# Fitting an antibody to a greasy patch with charged neighbors

A binder for this site has to cover hydrophobic side chains without stranding the charges and backbone groups beside them, which need new partners once water is pushed away. The site spans a helix and nearby loops and strands of a DUF2922 domain-containing protein from Bacillus thermotolerans, and the binder is an antibody Fv. All structures and binding outcomes here are predicted, not measured.

Target: MNTVLELYFISQLGEEEKMTVRNPKPDLTADEIKSVMEDMIAADIFVTPSGAIASPSRARYVKRTTQDVEF

Starting design: VH: EVKLQESGGGLVQPGGSLKLSCATSGFTDDIYLTYWVRQTPEKRLEWVAYIFDISNRRYYPDTVKGRFTISRDNAKNTLYLQMSRLKSEDTAMYYCARYDLITHRSYWGQGTTVTVSS VL: DIVLTQSPSSLSASLGDTITITCHASQNVDNYLSWYQQKPGNIPKLLIYKASNLQTGVPSRFSGSGSGTGFTLTISSLQPEDIATYYCQQMRKPPYTFGGGTKLEIK

Predicted structure:
């Protein structure tokens, strides 16, 4: 079972840009996630193809599961 | 559990080069700040290089820019610090460290000593 | 670069005392100011993050306050294990600079 946390930001040019956390803590609250995103913006060192990240857009956990098929 | 282990320190002459390694275990999180910090004989702490894991961007202070290079090999879970044109003021204990931007936990290795002396 | 000036550079206090250490930033760092403790022979340990938040496992007799350019670490009810050098660090703007340290001794 593989879960990632996707963080979506609005860049300086207005585009939505994604950053992915590969081994996220499992039970982060919305306030904790938003706080981290605001800290990343304030650090002013994250740059995307459409410029620096400027505001939080959305976030989601994405869980992938697999089931083997036996022959 | 995060573990960090530095290696590669030693005695080197001024103008020489040295490559430090930092073995990390159990982590591939992208929302860490991973960095090298040195502690001088006068006990001053100086940040010398960092990489944001999520963006893979690298930063250096002017005191080492152009001489030091941080790099990462994710397949080996290893962080490197390539140091060149070493000066006597680079003599320090070099720590590898990670900072979790979510939990605000700070992880440090035990350090490796670099001595630049003729 | 943002210069952090700690005061005092050293102090000696008695068990049970309350002491304060200050950190002044040359530019606004909002609340992106941390405090580290380094006991003799050990690696630095994070005590306080984002000016006032106590790290897990740190005794409540440690507290931090301040924002912008002025910050204070307070240690109440001093214990023998508090013998250490204390450092502030800003993480607002690279390079993420440290203060010069405050060496605390217990009489």
């Amino acid at each position: 079972m593989n879960t990632v946390l996707e963080l979506y930001f609005i860049s300086q040019l207005g585009e939505e840009e994604k950053m992915t956390v590969r081994n996220p803590k499992p039970d982060l609250t919305a306030d904790e996630i938003k706080s981290v995103m605001e800290d990343m913006i304030a650090a002013d060192i994250f740059v995307t193809p459409s410029g620096a990240i400027a505001s939080p857009s959305r976030a989601r956990y994405v869980k992938r599961t697999t089931q083997d098929v036996e022959f | 559990e995060v573990k960090l282990q530095e290696s590669g320190g030693g005695l080197v002459q001024p103008g020489g080069s040295l490559k430090l390694s930092c073995a990390t275990s159990g982590f591939t999180d992208d929302i860490y700040l991973t960095y090298w910090v040195r502690q001088t004989p006068e006990k001053r702490l100086e940040w010398v290089a960092y990489i944001f894991d999520i963006s893979n961007r690298r930063y250096y202070p002017d005191t080492v820019k152009g001489r030091f290079t941080i790099s990462r090999d994710n397949a080996k879970n290893t962080l490197y610090l390539q140091m060149s044109r070493l000066k006597s003021e680079d003599t320090a204990m070099y720590y590898c460290a990670r900072y979790d931007l979510i939990t605000h936990r700070s992880y440090w290795g035990q350090g490796t000593t670099v001595t630049v002396s003729s | 670069d943002i210069v952090l000036t700690q005061s005092p550079s050293s102090l000696s206090a008695s068990l049970g005392d309350t002491i304060t250490i200050t950190c002044h930033a040359s530019q606004n760092v909002d609340n992106y100011l941390s405090w580290y403790q380094q006991k003799p022979g050990n690696i630095p340990k994070l005590l306080i993050y984002k000016a006032s938040n106590l790290q897990t496992g740190v005794p409540s007799r440690f507290s931090g306050s301040g924002s912008g350019t002025g910050f204070t670490l307070t240690i109440s009810s001093l214990q023998p294990e508090d013998i250490a050098t204390y450092y502030c660090q800003q993480m607002r703007k690279p390079p993420y600079t440290f203060g010069g340290g405050t060496k605390l001794e217990i009489k």

Binder residues carry HC (heavy chain) or LC (light chain), and all others belong to the target. Numbering is sequential along each chain, not by antibody convention.

At the start, the HC covers V36, I45 and F46 and forms salt bridges with R22 and K25, while LC Y32 and LC K50 pair with D39.

## 1. HC 31, 32 and 102

This variant edits the HC from I to T at position 31, Y to I at 32 and I to G at 102, and ranks worse than the start. HC I31 originally rests on V21 and V36, and HC I102 on L28 and V36, while HC Y32 has no consistent partner. The variant cannot be placed reliably, perhaps because it gives up hydrophobic surface.

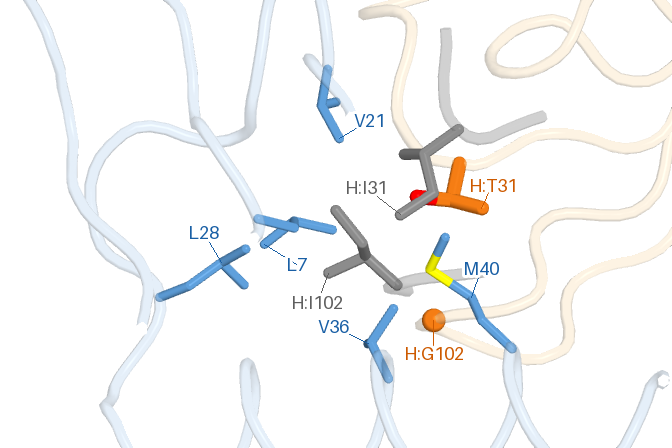
HC I to T at 31 and I to G at 102, with old side chains gray, new ones orange, and target residues including V21, L28 and V36 blue. Here and below, any dashes link polar atoms that lie close in one sampled model; the text counts only contacts that most of the models share.

## 2. HC 59 and 101

With HC Y to F at position 59 and L to F at 101, predicted binding is greatly improved. HC L101 only grazes V36, whereas HC F101 nestles against D39, M40, A43 and F46. HC 59 makes no lasting contact either way, so the ring at HC 101 is the likelier cause, though it is not tested alone. Both edits carry forward.

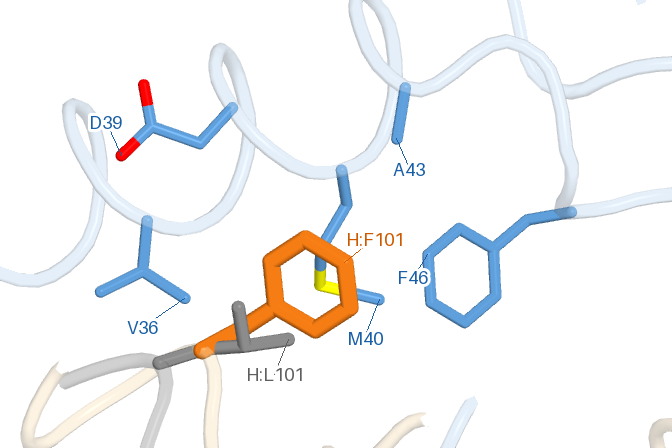
HC L to F at 101, with V36, D39, M40, A43 and F46.

## 3. HC 31 and 33

HC I to V at position 31 plus L to G at 33 scores far below the best design so far. There, HC I31 touches V21 and M40, and HC L33 covers I45. No dependable complex emerges, plausibly because glycine leaves a gap beside I45.

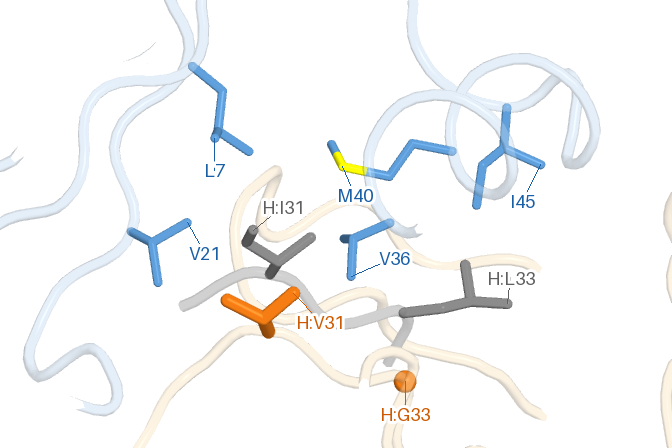
HC I to V at 31 and L to G at 33, with V21, M40 and I45.

## 4. LC 32 and 96

Combining LC Y to D at position 32 with Y to H at 96 sharply reduces predicted binding. The tyrosines hydrogen-bond to D39 and the A43 backbone respectively, and without them the pose is uncertain. An aspartate facing D39 would probably repel it.

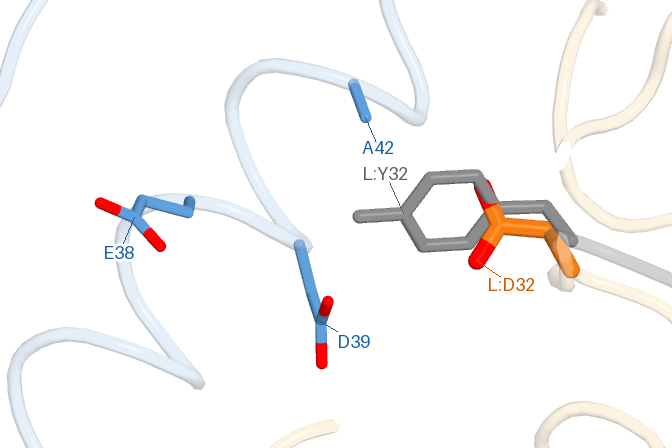
LC Y to D at 32, with E38, D39 and A42.

## 5. HC 54 and 101

HC I to L at position 54 with F to M at 101 underperforms in silico. HC L54 loosens the contact with M19, and HC M101 keeps D39, M40 and F46 but misses A43. A flexible chain may fill this space less well than a ring, though either edit could be responsible.

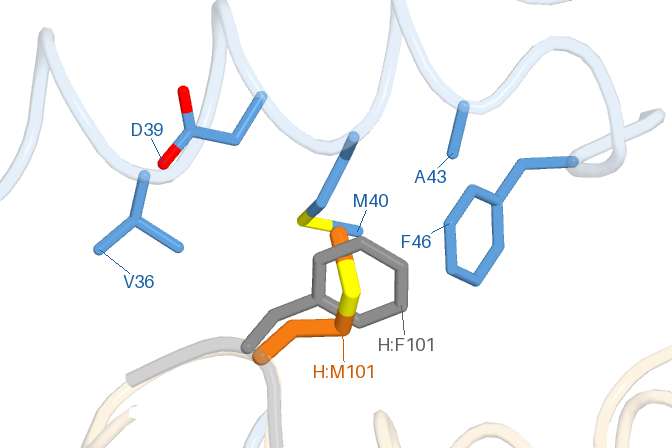
HC F to M at 101, with D39, M40, A43 and F46.

## 6. LC 92

The variant with LC R to Y at position 92 is expected to be a much weaker binder. LC R92 lies against A42 and hydrogen-bonds to its backbone, while tyrosine yields no trustworthy pose. A rigid ring may be unable to copy that arrangement.

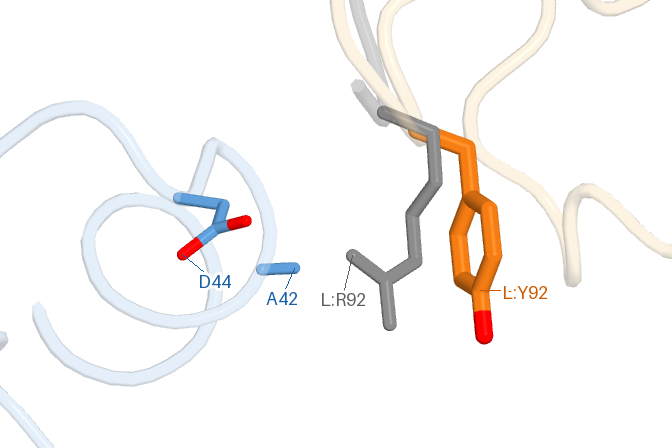
LC R to Y at 92, with A42 and D44.

## 7. LC 96

On its own, LC Y to H at position 96 leaves predicted binding about unchanged and is not kept. Histidine preserves both the bond to the A43 backbone and the packing against I45. This points to the aspartate at LC 32 as the main problem in variant 4.

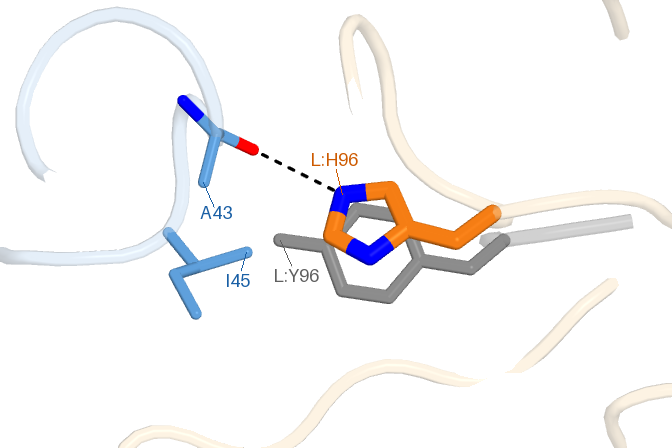
LC Y to H at 96, with A43 and I45.

## 8. HC 29 and 101

HC D to S at position 29 and F to W at 101 together rank far worse. HC 29 stays at the fringe of the interface. HC W101 gains I45 but loses D39, and LC packing against A42 and D44 slips, suggesting that the larger ring disturbs its neighbors.

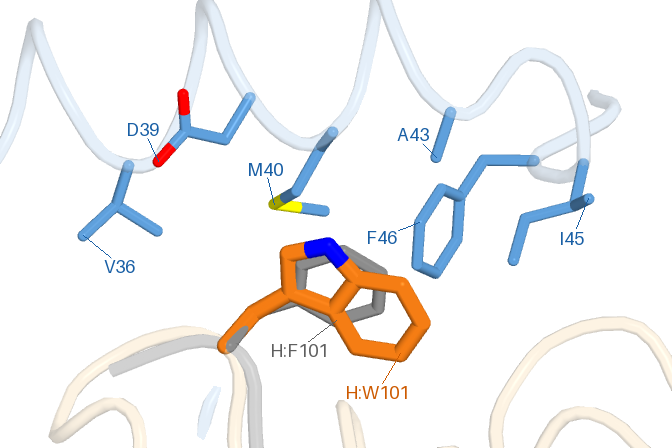
HC F to W at 101, with D39, M40, A43, I45 and F46.

## 9. HC 101

HC F to I at position 101 scores far below the best design so far. With the ring gone from D39, M40, A43 and F46, no convincing complex is predicted. Like the original leucine, isoleucine probably lacks the reach and flat face this spot favors.

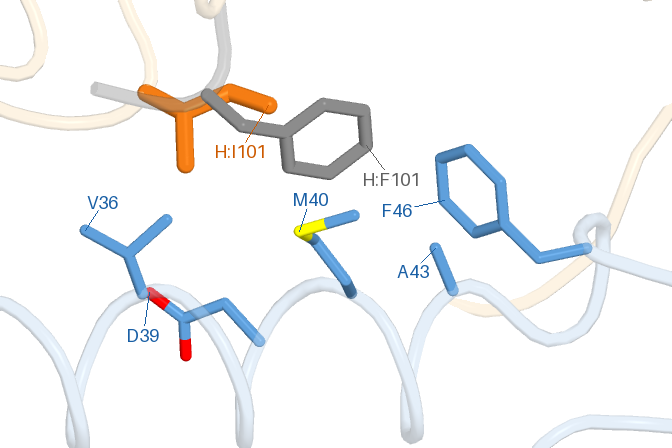
HC F to I at 101, with D39, M40, A43 and F46.

## 10. HC 31, 52 and 57

HC I to V at position 31, F to D at 52 and R to N at 57 jointly outperform the best design so far in silico, and all carry forward. HC 31 lets go of V21 and M40, HC 52 leaves F46, and HC D52 and HC N57 only brush V47, where HC R57 used to pack. These thinner contacts do not explain the gain.

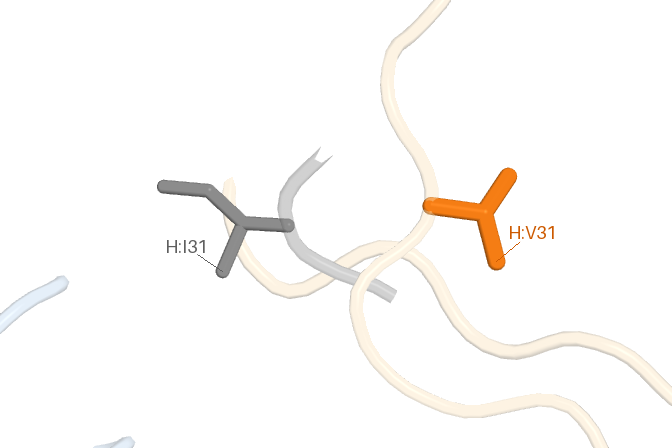
HC I to V at 31, with the old binder laid onto the new pose and no target residue near enough to draw.

## 11. LC 96

Predicted binding is reduced by LC Y to F at position 96. The ring still meets I45, but without a hydroxyl it cannot bond to the A43 backbone. Since histidine keeps that bond and is tolerated, a hydrogen-bond donor seems to matter here.

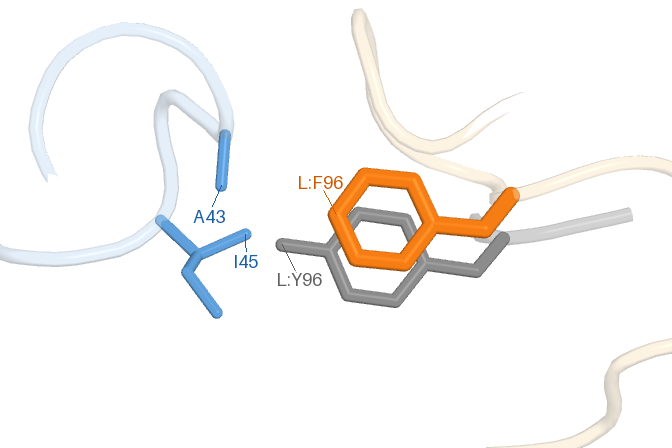
LC Y to F at 96, with A43 and I45.

## 12. HC 55

HC S to D at position 55 ranks about level and is not adopted. The serine's hydrogen bond to the V47 backbone gives way to packing against P49. HC N57 now bonds to that backbone instead, which may offset the loss.

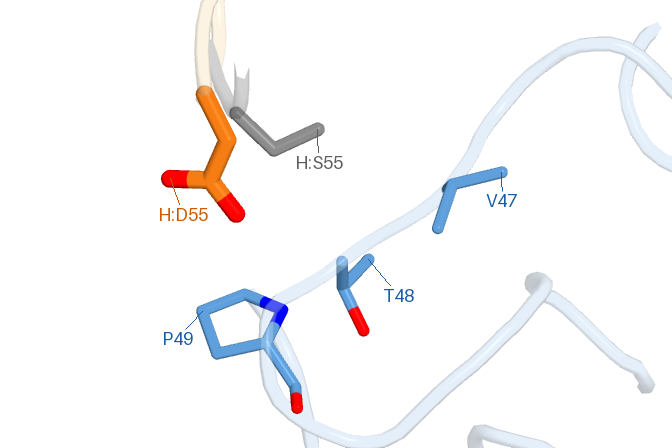
HC S to D at 55, with V47, T48 and P49.

## 13. HC 33 and 50

HC L to Y at position 33 with Y to H at 50 is expected to give a weaker binder. Both positions still reach I45, but HC 33 loses F46, and the framework residue HC W47 parts from I45. The more polar pair may fit this hydrophobic loop less closely.

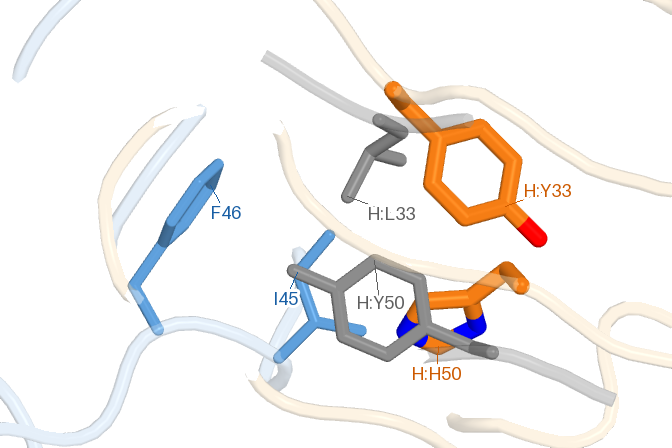
HC L to Y at 33 and Y to H at 50, with I45 and F46.

## 14. HC 57 and 103

After HC N to Q at position 57 and T to N at 103, the design ranks worse. HC 57 still only skims V47, HC N103 edges up to K25, and HC F59 gains I45. Nothing here clearly accounts for the drop.

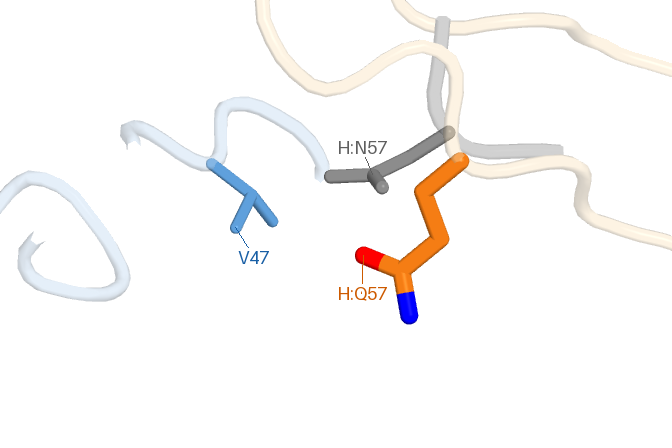
HC N to Q at 57, with V47.

## 15. HC 30 and LC 92

Pairing HC D to Q at position 30 with LC R to W at 92 underperforms in silico. HC 30 remains against R22, and LC W92 touches A42 but forms no bond to its backbone. That echoes variant 6, although the HC edit may contribute.

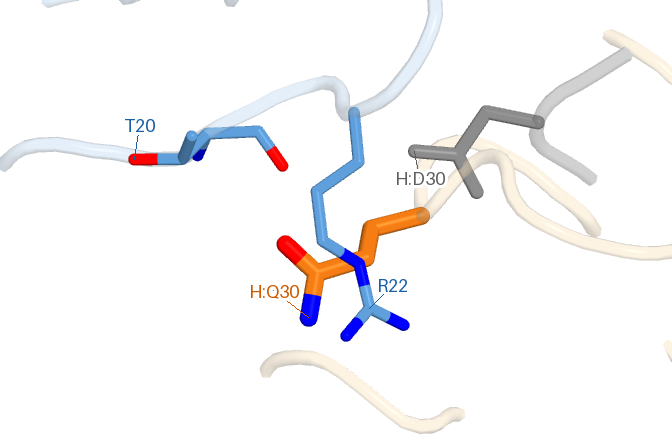
HC D to Q at 30, with T20 and R22 and the old binder laid onto the new pose.

## 16. HC 103

Predicted binding is essentially unchanged by HC T to L at position 103, so threonine stays. Leucine adds packing against K25 where threonine has no regular partner, but this contact apparently counts for little.

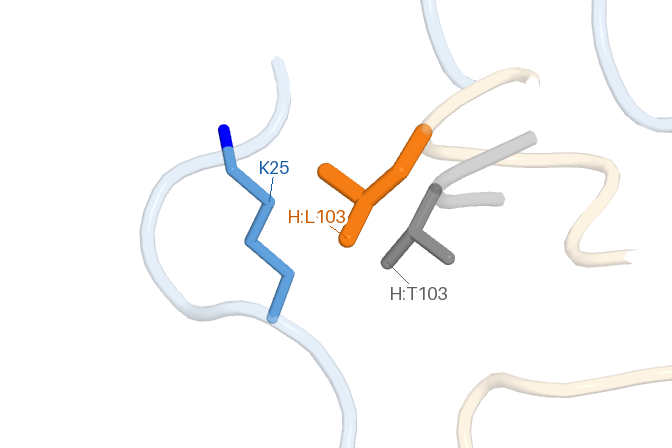
HC T to L at 103, with K25.

## 17. HC 100

HC D to E at position 100 scores above the best design so far and is kept. Neither side chain holds a steady contact, so the effect is probably indirect. HC V31 now meets F46 and HC N57 bonds to the V47 backbone, while HC I54 leaves M19.

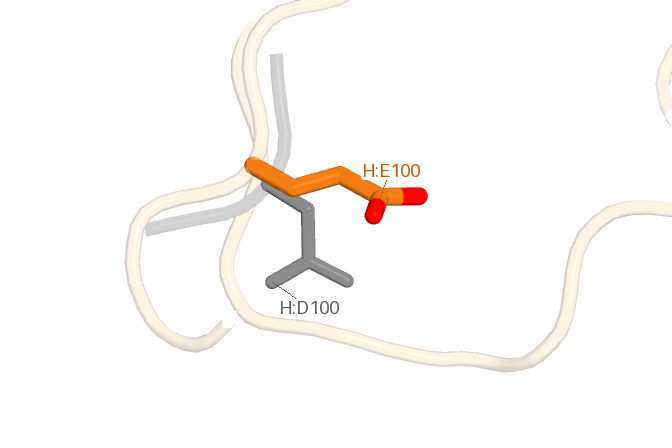
HC D to E at 100, with no target residue near enough to draw.

## 18. HC 50, LC 32 and LC 96

HC Y to S at position 50, with LC Y to F at 32 and Y to R at 96, ranks far worse. LC F32 loses the hydrogen bond to D39. LC R96 keeps the bond to A43, but it, HC S50 and HC W47 all drop their packing against I45. Both kinds of loss plausibly contribute.

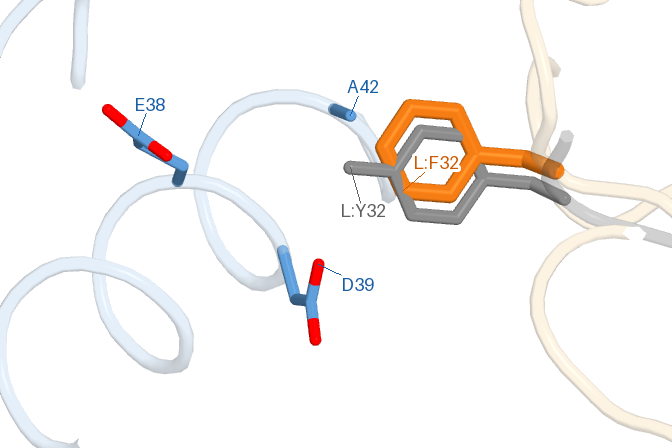
LC Y to F at 32, with E38, D39 and A42.

## What this target wants

The overall best is variant 17, which includes the edits of variants 2 and 10 and ranks far better than the start, with a confidently predicted interface.

Final design: VH: EVKLQESGGGLVQPGGSLKLSCATSGFTDDVYLTYWVRQTPEKRLEWVAYIDDISNNRFYPDTVKGRFTISRDNAKNTLYLQMSRLKSEDTAMYYCARYEFITHRSYWGQGTTVTVSS VL: DIVLTQSPSSLSASLGDTITITCHASQNVDNYLSWYQQKPGNIPKLLIYKASNLQTGVPSRFSGSGSGTGFTLTISSLQPEDIATYYCQQMRKPPYTFGGGTKLEIK

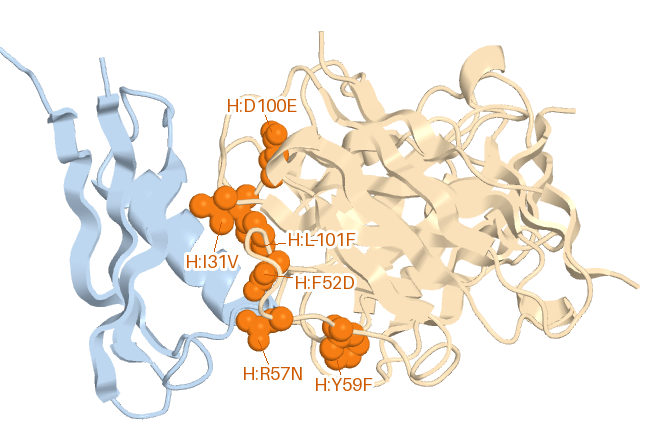
The final complex, with the target pale blue, the binder pale orange and side chains that differ from the start as orange spheres.

The predictions favor phenylalanine at HC 101, set against D39, M40, A43 and F46. Designs with leucine, isoleucine, methionine or tryptophan there all rank lower. They also favor hydrophobic cover for I45 from HC L33, HC W47 and HC Y50, and for L28 and V36 from HC I102, though that evidence comes from combined edits.

Around this core, the preferred partners are polar: LC Y32 and LC K50 for D39, arginine at LC 92 for the A42 backbone, and a hydrogen-bonding ring, tyrosine or histidine, at LC 96 for the A43 backbone. HC E100 and the combination of HC V31, HC D52 and HC N57 are favored for less evident reasons.

The predictions argue against an acid facing D39, aromatic residues at LC 92, removing the donor at LC 96, and cutting HC 33, HC 50 or HC 102 down to very small residues.